Scientist: The target is a VOC family protein from a Nitrososphaerota archaeon.
Target sequence: MVTKTIVHFEIPANEVERLSGFYRTVFGWKFEKAKMPGFDYWLISTGPRGKSVGGGMYKKMGPNDGARNFIGVEEIDSAIETFKKAGGTEVVGKQEVPGQGWSFIGADPEGNVIALWEQMKPARRAGRRRKSKRR
Starting binder, which serves as the first reference: MKKFFKNYTEEEFKQLIKENPEIVISWLFFMIAFAFEEYEEGNMTEEEREEWFKEFEEFMKEIKEILKKLQ

Here is the predicted structure of the unmutated complex.
Amino acid sequence: MVTKTIVHFEIPANEVERLSGFYRTVFGWKFEKAKMPGFDYWLISTGPRGKSVGGGMYKKMGPNDGARNFIGVEEIDSAIETFKKAGGTEVVGKQEVPGQGWSFIGADPEGNVIALWEQMKPARRAGRRRKSKRR
Amino acid sequence: MKKFFKNYTEEEFKQLIKENPEIVISWLFFMIAFAFEEYEEGNMTEEEREEWFKEFEEFMKEIKEILKKLQ
Repeated sequence: MVTKTIVHFEIPANEVERLSGFYRTVFGWKFEKAKMPGFDYWLISTGPRGKSVGGGMYKKMGPNDGARNFIGVEEIDSAIETFKKAGGTEVVGKQEVPGQGWSFIGADPEGNVIALWEQMKPARRAGRRRKSKRR
Repeated sequence: MKKFFKNYTEEEFKQLIKENPEIVISWLFFMIAFAFEEYEEGNMTEEEREEWFKEFEEFMKEIKEILKKLQ
């Protein structure tokens, strides 16, 4: 399993159409609006599924909203312990995302917000597909 | 709230939103992105996907209510 890499990113935007246009022009990224009542959210594809890191874009929710990275970890409890011992602080404690994994949101020693993510084991994904696996 | 924030009491969750509204919303969008990925990989049936998003929509309504009360 590949761990300690960025597995998802969020880019908040004041003007989503203009900013998504920038990324589309410069990098060829693709944007797809997710069906989401009450909130507009755009899924970002940066390359082939399973071989690239994807993200999301949404309208800034406040003046302090900024880009965030989600970093994959093998075991979230030990990652949180290491994070805190190294000077990180907790913002949102360990939380299960039903059927998907576990998250933790913290701040590095300079206050930059980052998230840790442990993906649930692939045993559940083997049911209908002979070679299904999580990337 | 029970399915999506099981480790938080209602009061703890309200305080989290009050102090960190941008982070909570970003976390919610993260949940959407990964639920979409599970569906695309065939780990959700169509019926499971519909149920997940219906429950998530109800959760989002609760969050919007909390945000309005914090003004």
All structures and effects discussed here are computed by a structural model; they are likely, but no measurement has verified them. Take Phe5Tyr, in the binder's first loop, with Phe30Tyr, in its second helix. Does the binder attach to the target better than before?

Colleague: No, it is predicted to attach less well, so the reference stays. In the reference, Phe5 lies against the target's Gln95, and Phe30 sits among the target's His8, Phe70 and Trp117. The model can't place this candidate reliably, so there are no new contacts to read. Tyrosine adds a polar hydroxyl to each ring, which may suit a greasy site like that of Phe30 poorly, but the pair can't be separated.

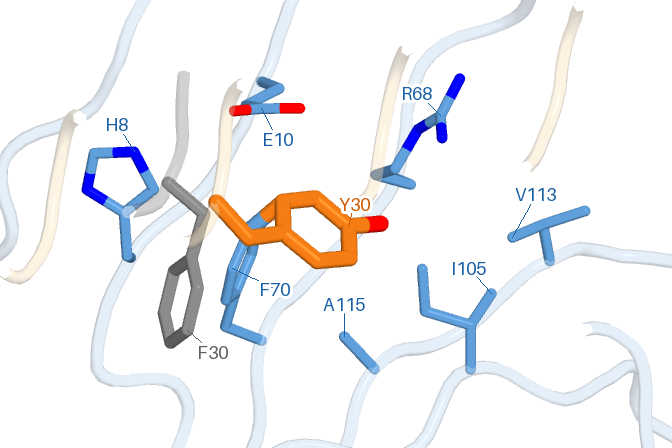
Close-up of Phe30Tyr, with the old side chain gray, the new one orange and target residues including His8, Phe70 and Ile105 blue. These views use one predicted model apiece and draw its polar contacts as dashes; only those that persist from model to model count as bonds in the text.

Scientist: If Phe30Tyr, Ile32Leu and Phe34Tyr were adopted together, all in helix 2, would they be worth keeping for binding?

Colleague: No, binding is expected to decline, and the reference is unchanged. Phe30 has the aromatic surroundings just described, Ile32 touches the target's Met36 and Tyr41, and Phe34 rests on its Trp117. Again the model settles on no trustworthy placement. Tyr30 is common to both candidates so far, which makes it a suspect, though not a proven one.

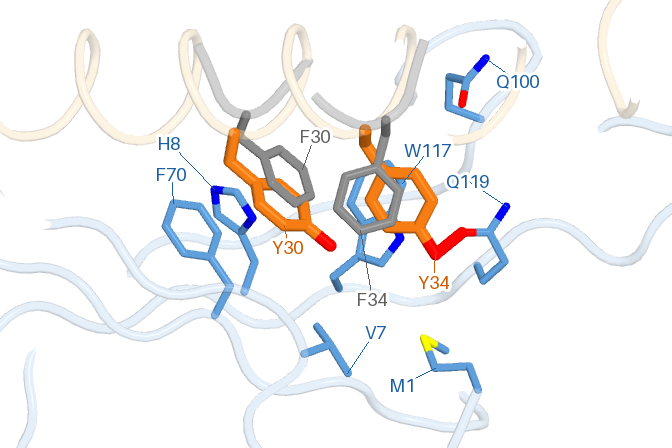
Close-up of Phe30Tyr and Phe34Tyr with the target's His8, Phe70, Gln100, Trp117 and Gln119.

Scientist: Glu22Asp and Ile23Glu sit at the start of helix 2. Is predicted binding lower or higher with both?

Colleague: Neither; it comes out essentially the same, and the reference stays. Glu22 touches the target's Met61 and Asp65, while the shorter Asp22 shifts to Gly62 and Asn64 and hydrogen-bonds to their backbone. Ile23 packs against the target's Val91, Ile105 and Val113. Glu23 keeps those neighbours and adds a salt bridge to the target's Arg68. The new polar contacts may be offset by burying a charge beside nonpolar residues.

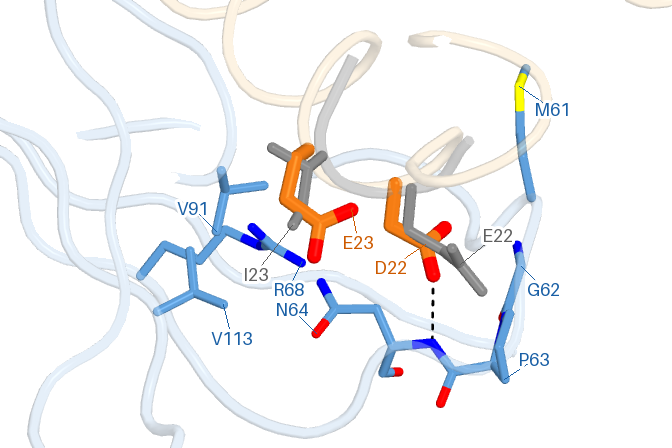
Close-up of Ile23Glu and Glu22Asp with the target's Met61, Gly62, Asn64, Arg68, Val91 and Val113.

Scientist: Does combining Phe4Ile, in the first loop, with Phe30Asn render the binder less effective at binding the target?

Colleague: Yes, less effective by prediction, so the reference holds. Phe4 leans on the target's Pro98, and Phe30 fills the site by His8, Phe70 and Trp117. The candidate has no dependable modelled position, so its contacts are unknown. Asparagine is smaller and polar, a likely mismatch for aromatic neighbours, but Phe4Ile may share the blame.

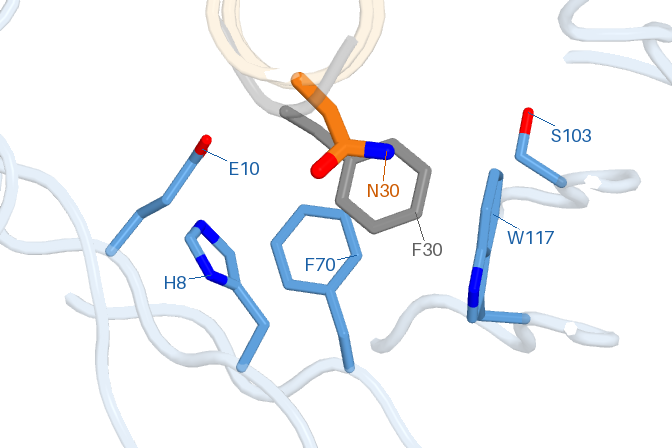
Close-up of Phe30Asn with the target's His8, Glu10, Phe70, Ser103 and Trp117.

Scientist: What about Asn20Ala, in the loop before helix 2, with Glu22Arg? Does the binder attach better?

Colleague: No, the prediction is weaker attachment, and the reference remains. Asn20 touches the target's Val91, and Glu22 meets its Met61 and Asp65. An arginine could in principle attract Asp65, so simple charge pairing doesn't account for the loss. With no reliable pose, the contacts leave it unexplained.

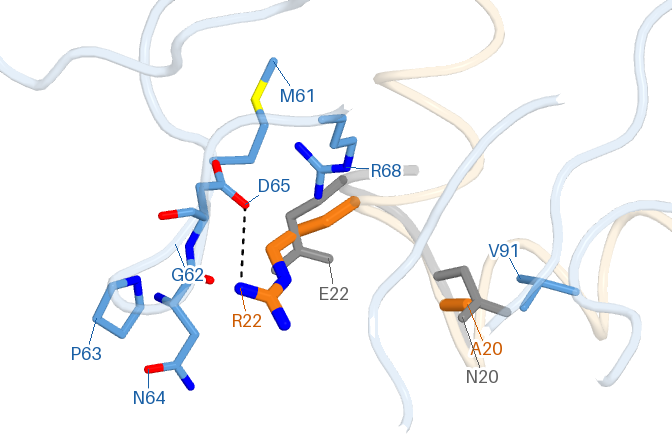
Close-up of Glu22Arg and Asn20Ala with the target's Met61, Asp65, Arg68 and Val91.

Scientist: Ile23Tyr, Ile25Lys and Ser26Leu change three neighbours in helix 2. Would that set be worth keeping?

Colleague: No, binding is predicted to decline with it, so it isn't carried forward. Ile23 packs on the target's Val91, Ile105 and Val113; Ile25 on its Phe39 and Met61; Ser26 against its Arg68. The model finds no convincing arrangement for the new side chains. Lys25 puts a positive charge where a nonpolar side chain met nonpolar partners, a plausible cost, but one of three changes.

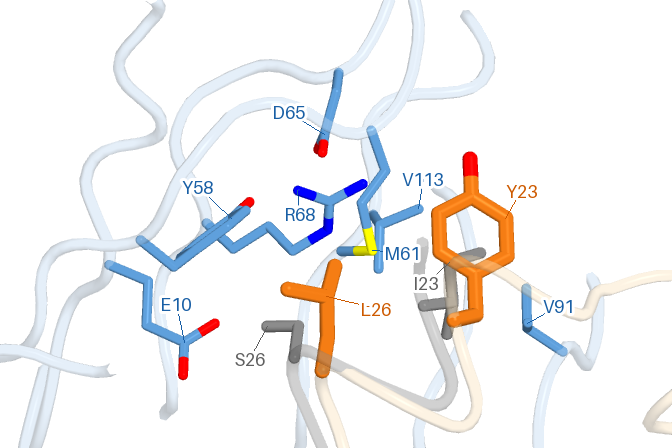
Close-up of Ile23Tyr and Ser26Leu with the target's Glu10, Tyr58, Met61, Arg68, Val91 and Val113.

Scientist: Now Phe36Tyr, further along helix 2, and Met60His, in helix 3. Is binding lower or higher?

Colleague: Higher, and by a large predicted margin, so this candidate becomes the reference. Phe36 touched only the target's Leu43. Tyr36 keeps that contact, adds Ala34 and hydrogen-bonds to the backbone of the target's Lys35. His60 still packs on Phe39, as Met60 did. Elsewhere, Phe5 gains a backbone hydrogen bond to Gln95, while Lys6 loses its salt bridge with the target's Glu96. Tyrosine's added polar group probably helps at the rim, though the two substitutions were made together.

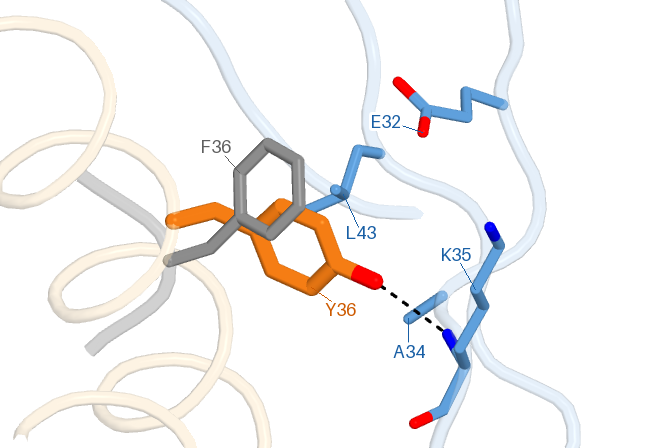
Close-up of Phe36Tyr with the target's Glu32, Ala34, Lys35 and Leu43.

Scientist: Against that new reference, do Phe5Leu and Phe34Asn make the binder less effective?

Colleague: Yes, less effective in the model's ranking, and the reference stays. Phe5 packs on the target's Val92 and Gln95 and holds the backbone bond to Gln95; Leu5 keeps only a faint contact with Gln95. Phe34 packs on the target's Gln100, Trp117 and Gln119. Asn34 gives up Gln119 but hydrogen-bonds to Gln100. The binder's Trp52 also gains a hydrogen bond to the backbone of Pro98. The weakened contacts at position 5 may outweigh these gains.

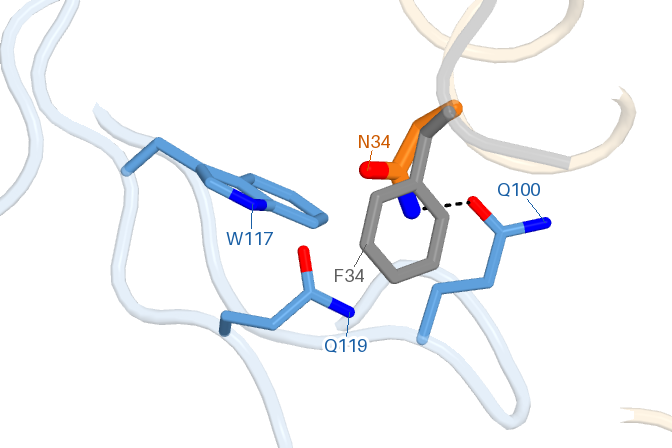
Close-up of Phe34Asn with the target's Gln100, Trp117 and Gln119.

Scientist: Does the binder attach better with Glu22Lys and, in helix 3, Trp52Arg?

Colleague: No, it is predicted to attach far less well, so the reference is kept. Glu22 touches the target's Met61 and Asp65, and Trp52 covers its Val97, Pro98 and Gln100. No credible pose emerges for the candidate. Swapping the broad, aromatic Trp52 for a charged arginine plausibly costs nonpolar contact, but Glu22Lys can't be cleared.

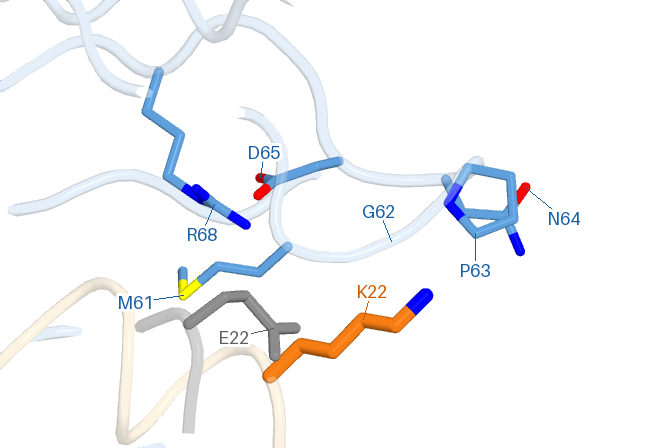
Close-up of Glu22Lys with the target's Met61, Asn64, Asp65 and Arg68.

Scientist: Would Phe5Trp with Glu38Asn, the latter in helix 2, be worth keeping?

Colleague: No, predicted binding falls sharply, and the reference doesn't change. Phe5 has its contacts with the target's Val92 and Gln95, while Glu38 hydrogen-bonds to Gln119 and forms a salt bridge with Arg125. The candidate's pose is too uncertain to interpret. Asparagine has no charge to pair with Arg125, and tryptophan may be too bulky at position 5; either could matter.

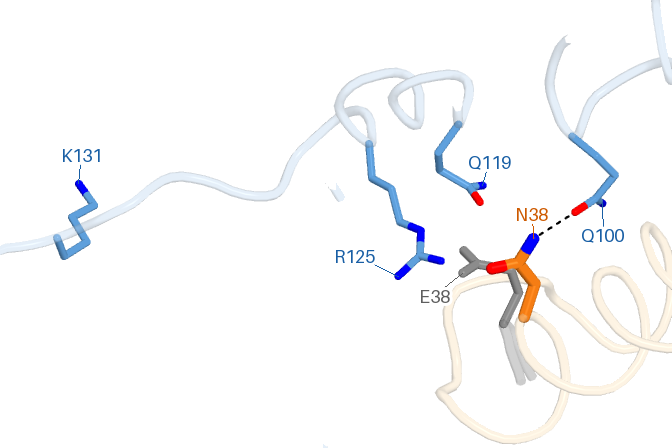
Close-up of Glu38Asn with the target's Gln100, Gln119 and Arg125.

Scientist: Asn7Thr in the first loop, Ile32Tyr in helix 2 and His60Trp in helix 3: is binding lower or higher with all three?

Colleague: Neither; the prediction is about level, so the reference stays. Thr7 repeats Asn7's hydrogen bonds to the target's Gln95 and the backbone of Lys94. Ile32 packs on the target's Met36 and Phe39; Tyr32 reaches Ala34, Phe39, Tyr41 and Leu43. Trp60 keeps His60's contact with Phe39 and adds Met36 and Gly38, with a hydrogen bond to Gly38's backbone. However, Phe5 loses Val92 and its backbone bond to Gln95, which may cancel the gains.

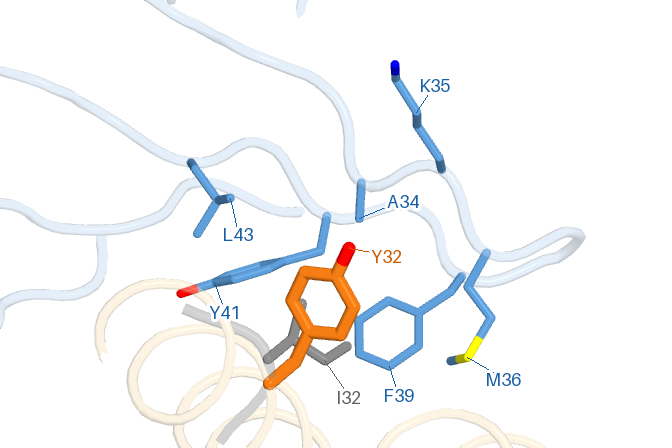
Close-up of Ile32Tyr with the target's Ala34, Met36, Phe39, Tyr41 and Leu43.

Scientist: Does Phe29Tyr plus Phe30Leu, side by side in helix 2, render the binder less effective?

Colleague: Yes, less effective by prediction, and the reference remains. Tyr29 retains all of Phe29's partners on the target: Phe39, Tyr41 and Tyr58. Leu30 still meets His8 and Phe70 but loses Trp117, which fits leucine being smaller and not aromatic. That makes position 30 the likelier weak point, without proving it.

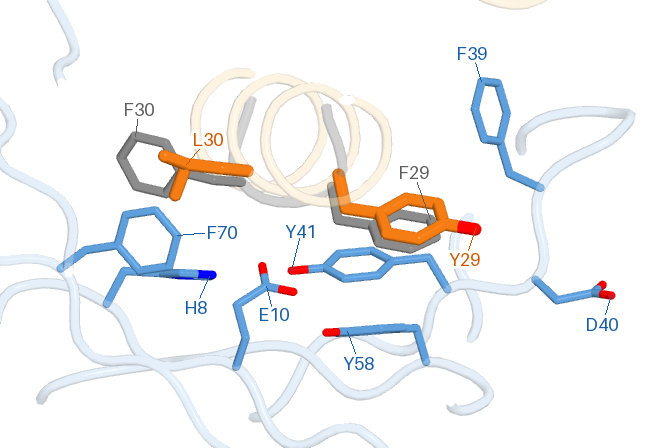
Close-up of Phe29Tyr and Phe30Leu with the target's His8, Phe39, Tyr41, Tyr58 and Phe70.

Scientist: Consider Tyr8Met, in the first loop, and Glu38Gln. Does the binder attach better than before?

Colleague: Yes, better by prediction, and this candidate becomes the reference. Yet much is given up: Tyr8 hydrogen-bonded to the backbone of the target's Gly93 and packed on Gln95, whereas Met8 only grazes Val92. Glu38 loses its hydrogen bond to Gln119 and salt bridge to Arg125, leaving Gln38 with light touches on Gln100 and Gln119. Asn7 does pick up a hydrogen bond to Gly93's backbone, but the contacts as a whole don't explain the improvement.

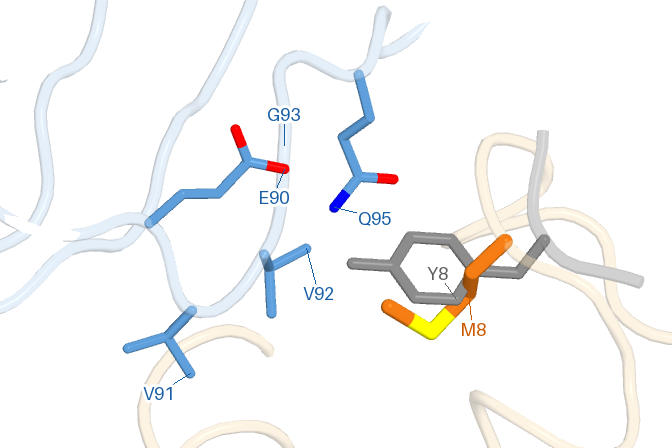
Close-up of Tyr8Met with the target's Val91, Val92, Gly93 and Gln95.

Scientist: From there, would Phe5Tyr with Gln38Glu, which restores the original glutamate, be worth keeping?

Colleague: No, binding is predicted to drop a long way, so the reference stands. Phe5 packs on the target's Val92 and Gln95 with its backbone bond intact, and Gln38 makes only light contact. The model offers no secure pose. Glutamate served at position 38 in earlier references, so Tyr5 draws more suspicion, though the two changes remain entangled.

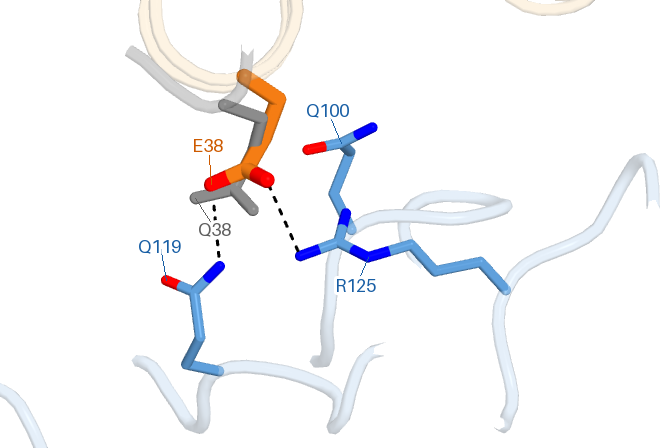
Close-up of Gln38Glu with the target's Gln100, Gln119 and Arg125.

Scientist: Ser26Phe and Tyr36Arg, both in helix 2: lower or higher?

Colleague: Lower, by a wide predicted margin; the reference is retained. Ser26 hydrogen-bonds to the target's Arg68, and Tyr36 packs on Ala34 and Leu43 while bonding to Lys35's backbone. No firm pose is available for the replacements. Phe26 can't supply a side-chain hydrogen bond, and Arg36 brings positive charge near Lys35. Either is a reasonable suspect.

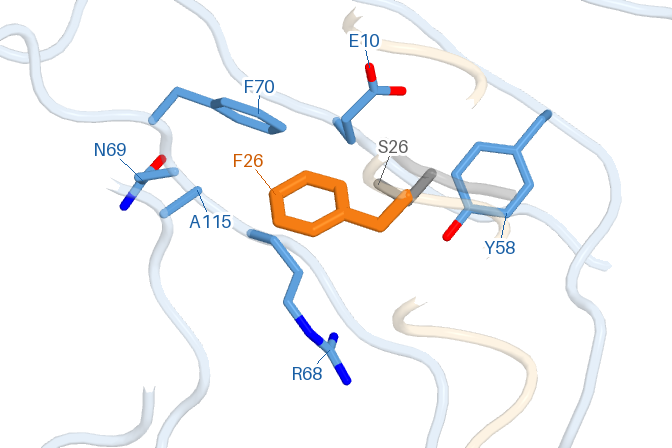
Close-up of Ser26Phe with the target's Glu10, Tyr58, Arg68 and Phe70.

Scientist: Do Phe30Ile and, in helix 3, Phe53Ala make the binder less effective?

Colleague: Yes, much less effective according to the model, so neither is adopted. Phe30 has its place by the target's His8, Phe70 and Trp117, and Phe53 packs on Met36. The candidate's own pose can't be trusted. Both substitutions remove an aromatic ring and shrink the side chain, so lost packing is a fair inference, with no way to divide it.

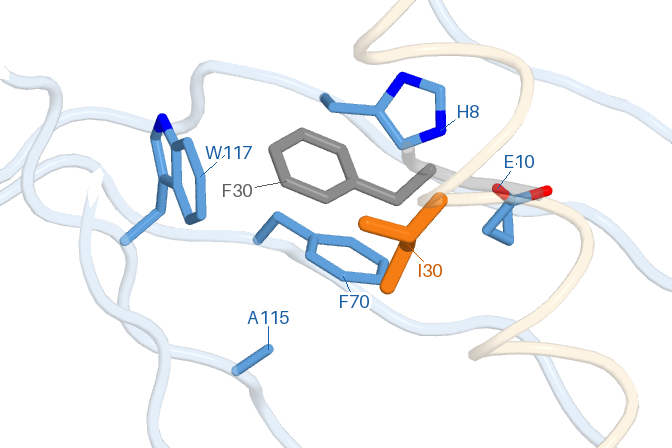
Close-up of Phe30Ile, the variant laid onto the earlier design's pose, with the target's His8, Phe70 and Trp117.

Scientist: Phe29Gly and Ile32Val both trim helix 2. Does the binder attach better?

Colleague: No, less well by prediction, and the reference stays. Phe29 packs on the target's Phe39, Tyr41 and Tyr58; Gly29 just brushes the first two. Val32 holds Phe39 but loses Met36. Phe5 also loses Val92 and its backbone bond to Gln95, although Met8 now packs on Gln95. Less nonpolar contact is the simplest explanation, shared between both positions.

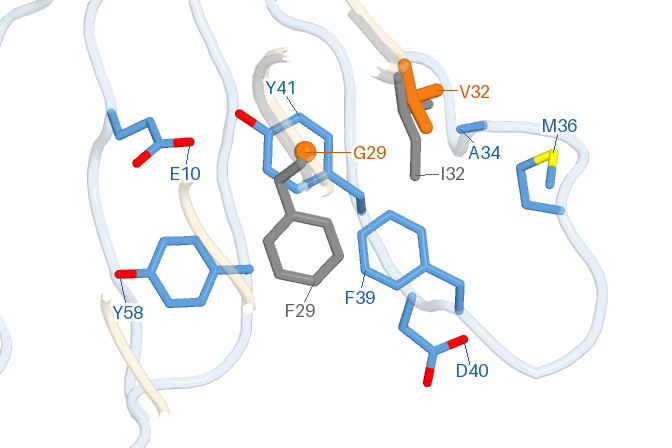
Close-up of Phe29Gly and Ile32Val with the target's Met36, Phe39, Tyr41 and Tyr58.

Scientist: And Phe29Gly again, now with Phe34Asn and with Met44Leu in the loop after helix 2: worth keeping?

Colleague: Yes, binding is predicted to improve, and this becomes the reference. Gly29 loses the phenylalanine's packing but makes a backbone hydrogen bond to the target's Tyr41. Asn34 replaces contacts with Gln100, Trp117 and Gln119 by a hydrogen bond to Gln119. Leu44 touches Gln100 and Arg125 only lightly. Nearby, Ile25 gains Phe39 and Tyr58, and Ser26 gains Glu10. Those closer neighbours may compensate for the lost ring, but no single substitution earns the credit.

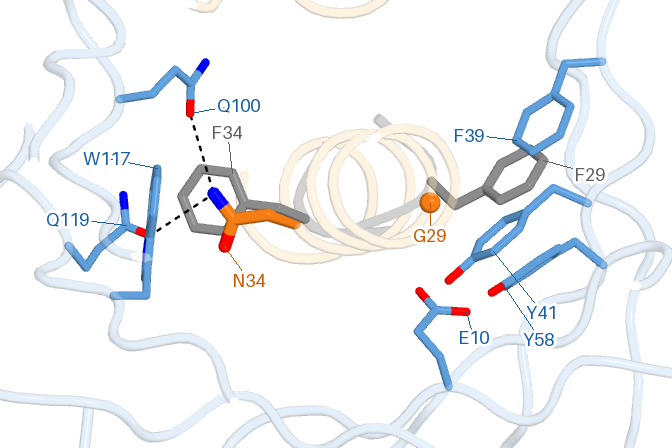
Close-up of Phe29Gly and Phe34Asn with the target's Phe39, Tyr41, Tyr58, Gln100, Trp117 and Gln119.

Scientist: Which design stands best overall?

Colleague: That reference, predicted to bind far better than the start. It carries Tyr8Met, Phe29Gly, Phe34Asn, Phe36Tyr, Glu38Gln, Met44Leu and Met60His.
Final binder sequence: MKKFFKNMTEEEFKQLIKENPEIVISWLGFMIANAYEQYEEGNLTEEEREEWFKEFEEFHKEIKEILKKLQ

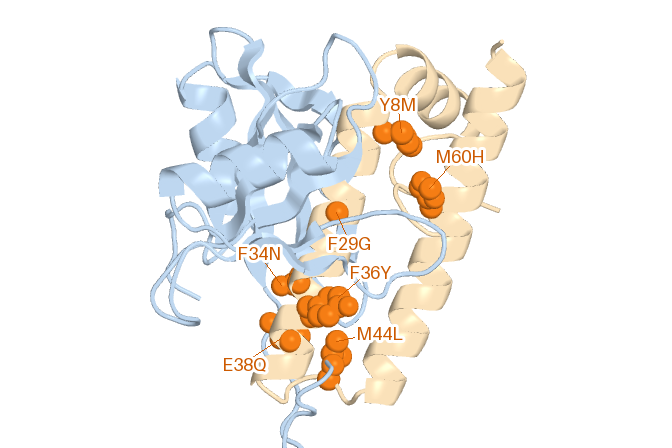
The whole final complex, target pale blue and binder pale orange, with side chains that differ from the start as orange spheres.

Scientist: So what does this target want from a binder?

Colleague: The predictions favor a nonpolar, aromatic core. Keep phenylalanine at position 30, against the target's His8, Phe70 and Trp117: tyrosine, asparagine, leucine and isoleucine all sit in losing candidates, though never alone. Phe5 looks similar, since tyrosine, leucine and tryptophan all lose there in company. Ile25, Trp52 and Phe53 also belong to this nonpolar surface, on thinner evidence.

Around that core, polar groups should have a partner. Tyr36 is favored for reaching Lys35's backbone while packing on Leu43, and Asn7 for bonding to the backbone of Gly93 and Lys94; threonine seems tolerable at 7. Position 26 suits small, polar serine beside Arg68, as leucine and phenylalanine appear only in losing sets. Position 22 seems to prefer an acidic residue: aspartate is tolerated, while arginine and lysine accompany losses.

Some positions depend on context. Gly29 and Asn34 each appear in a losing candidate and in the best one, so their companions matter. Position 60 accepts histidine or tryptophan against Phe39. Gln38 is in the best design, but its contacts don't say why. Above all, avoid trading the central aromatic packing for polarity, charge or a smaller side chain, and treat every lesson drawn from combined substitutions as provisional.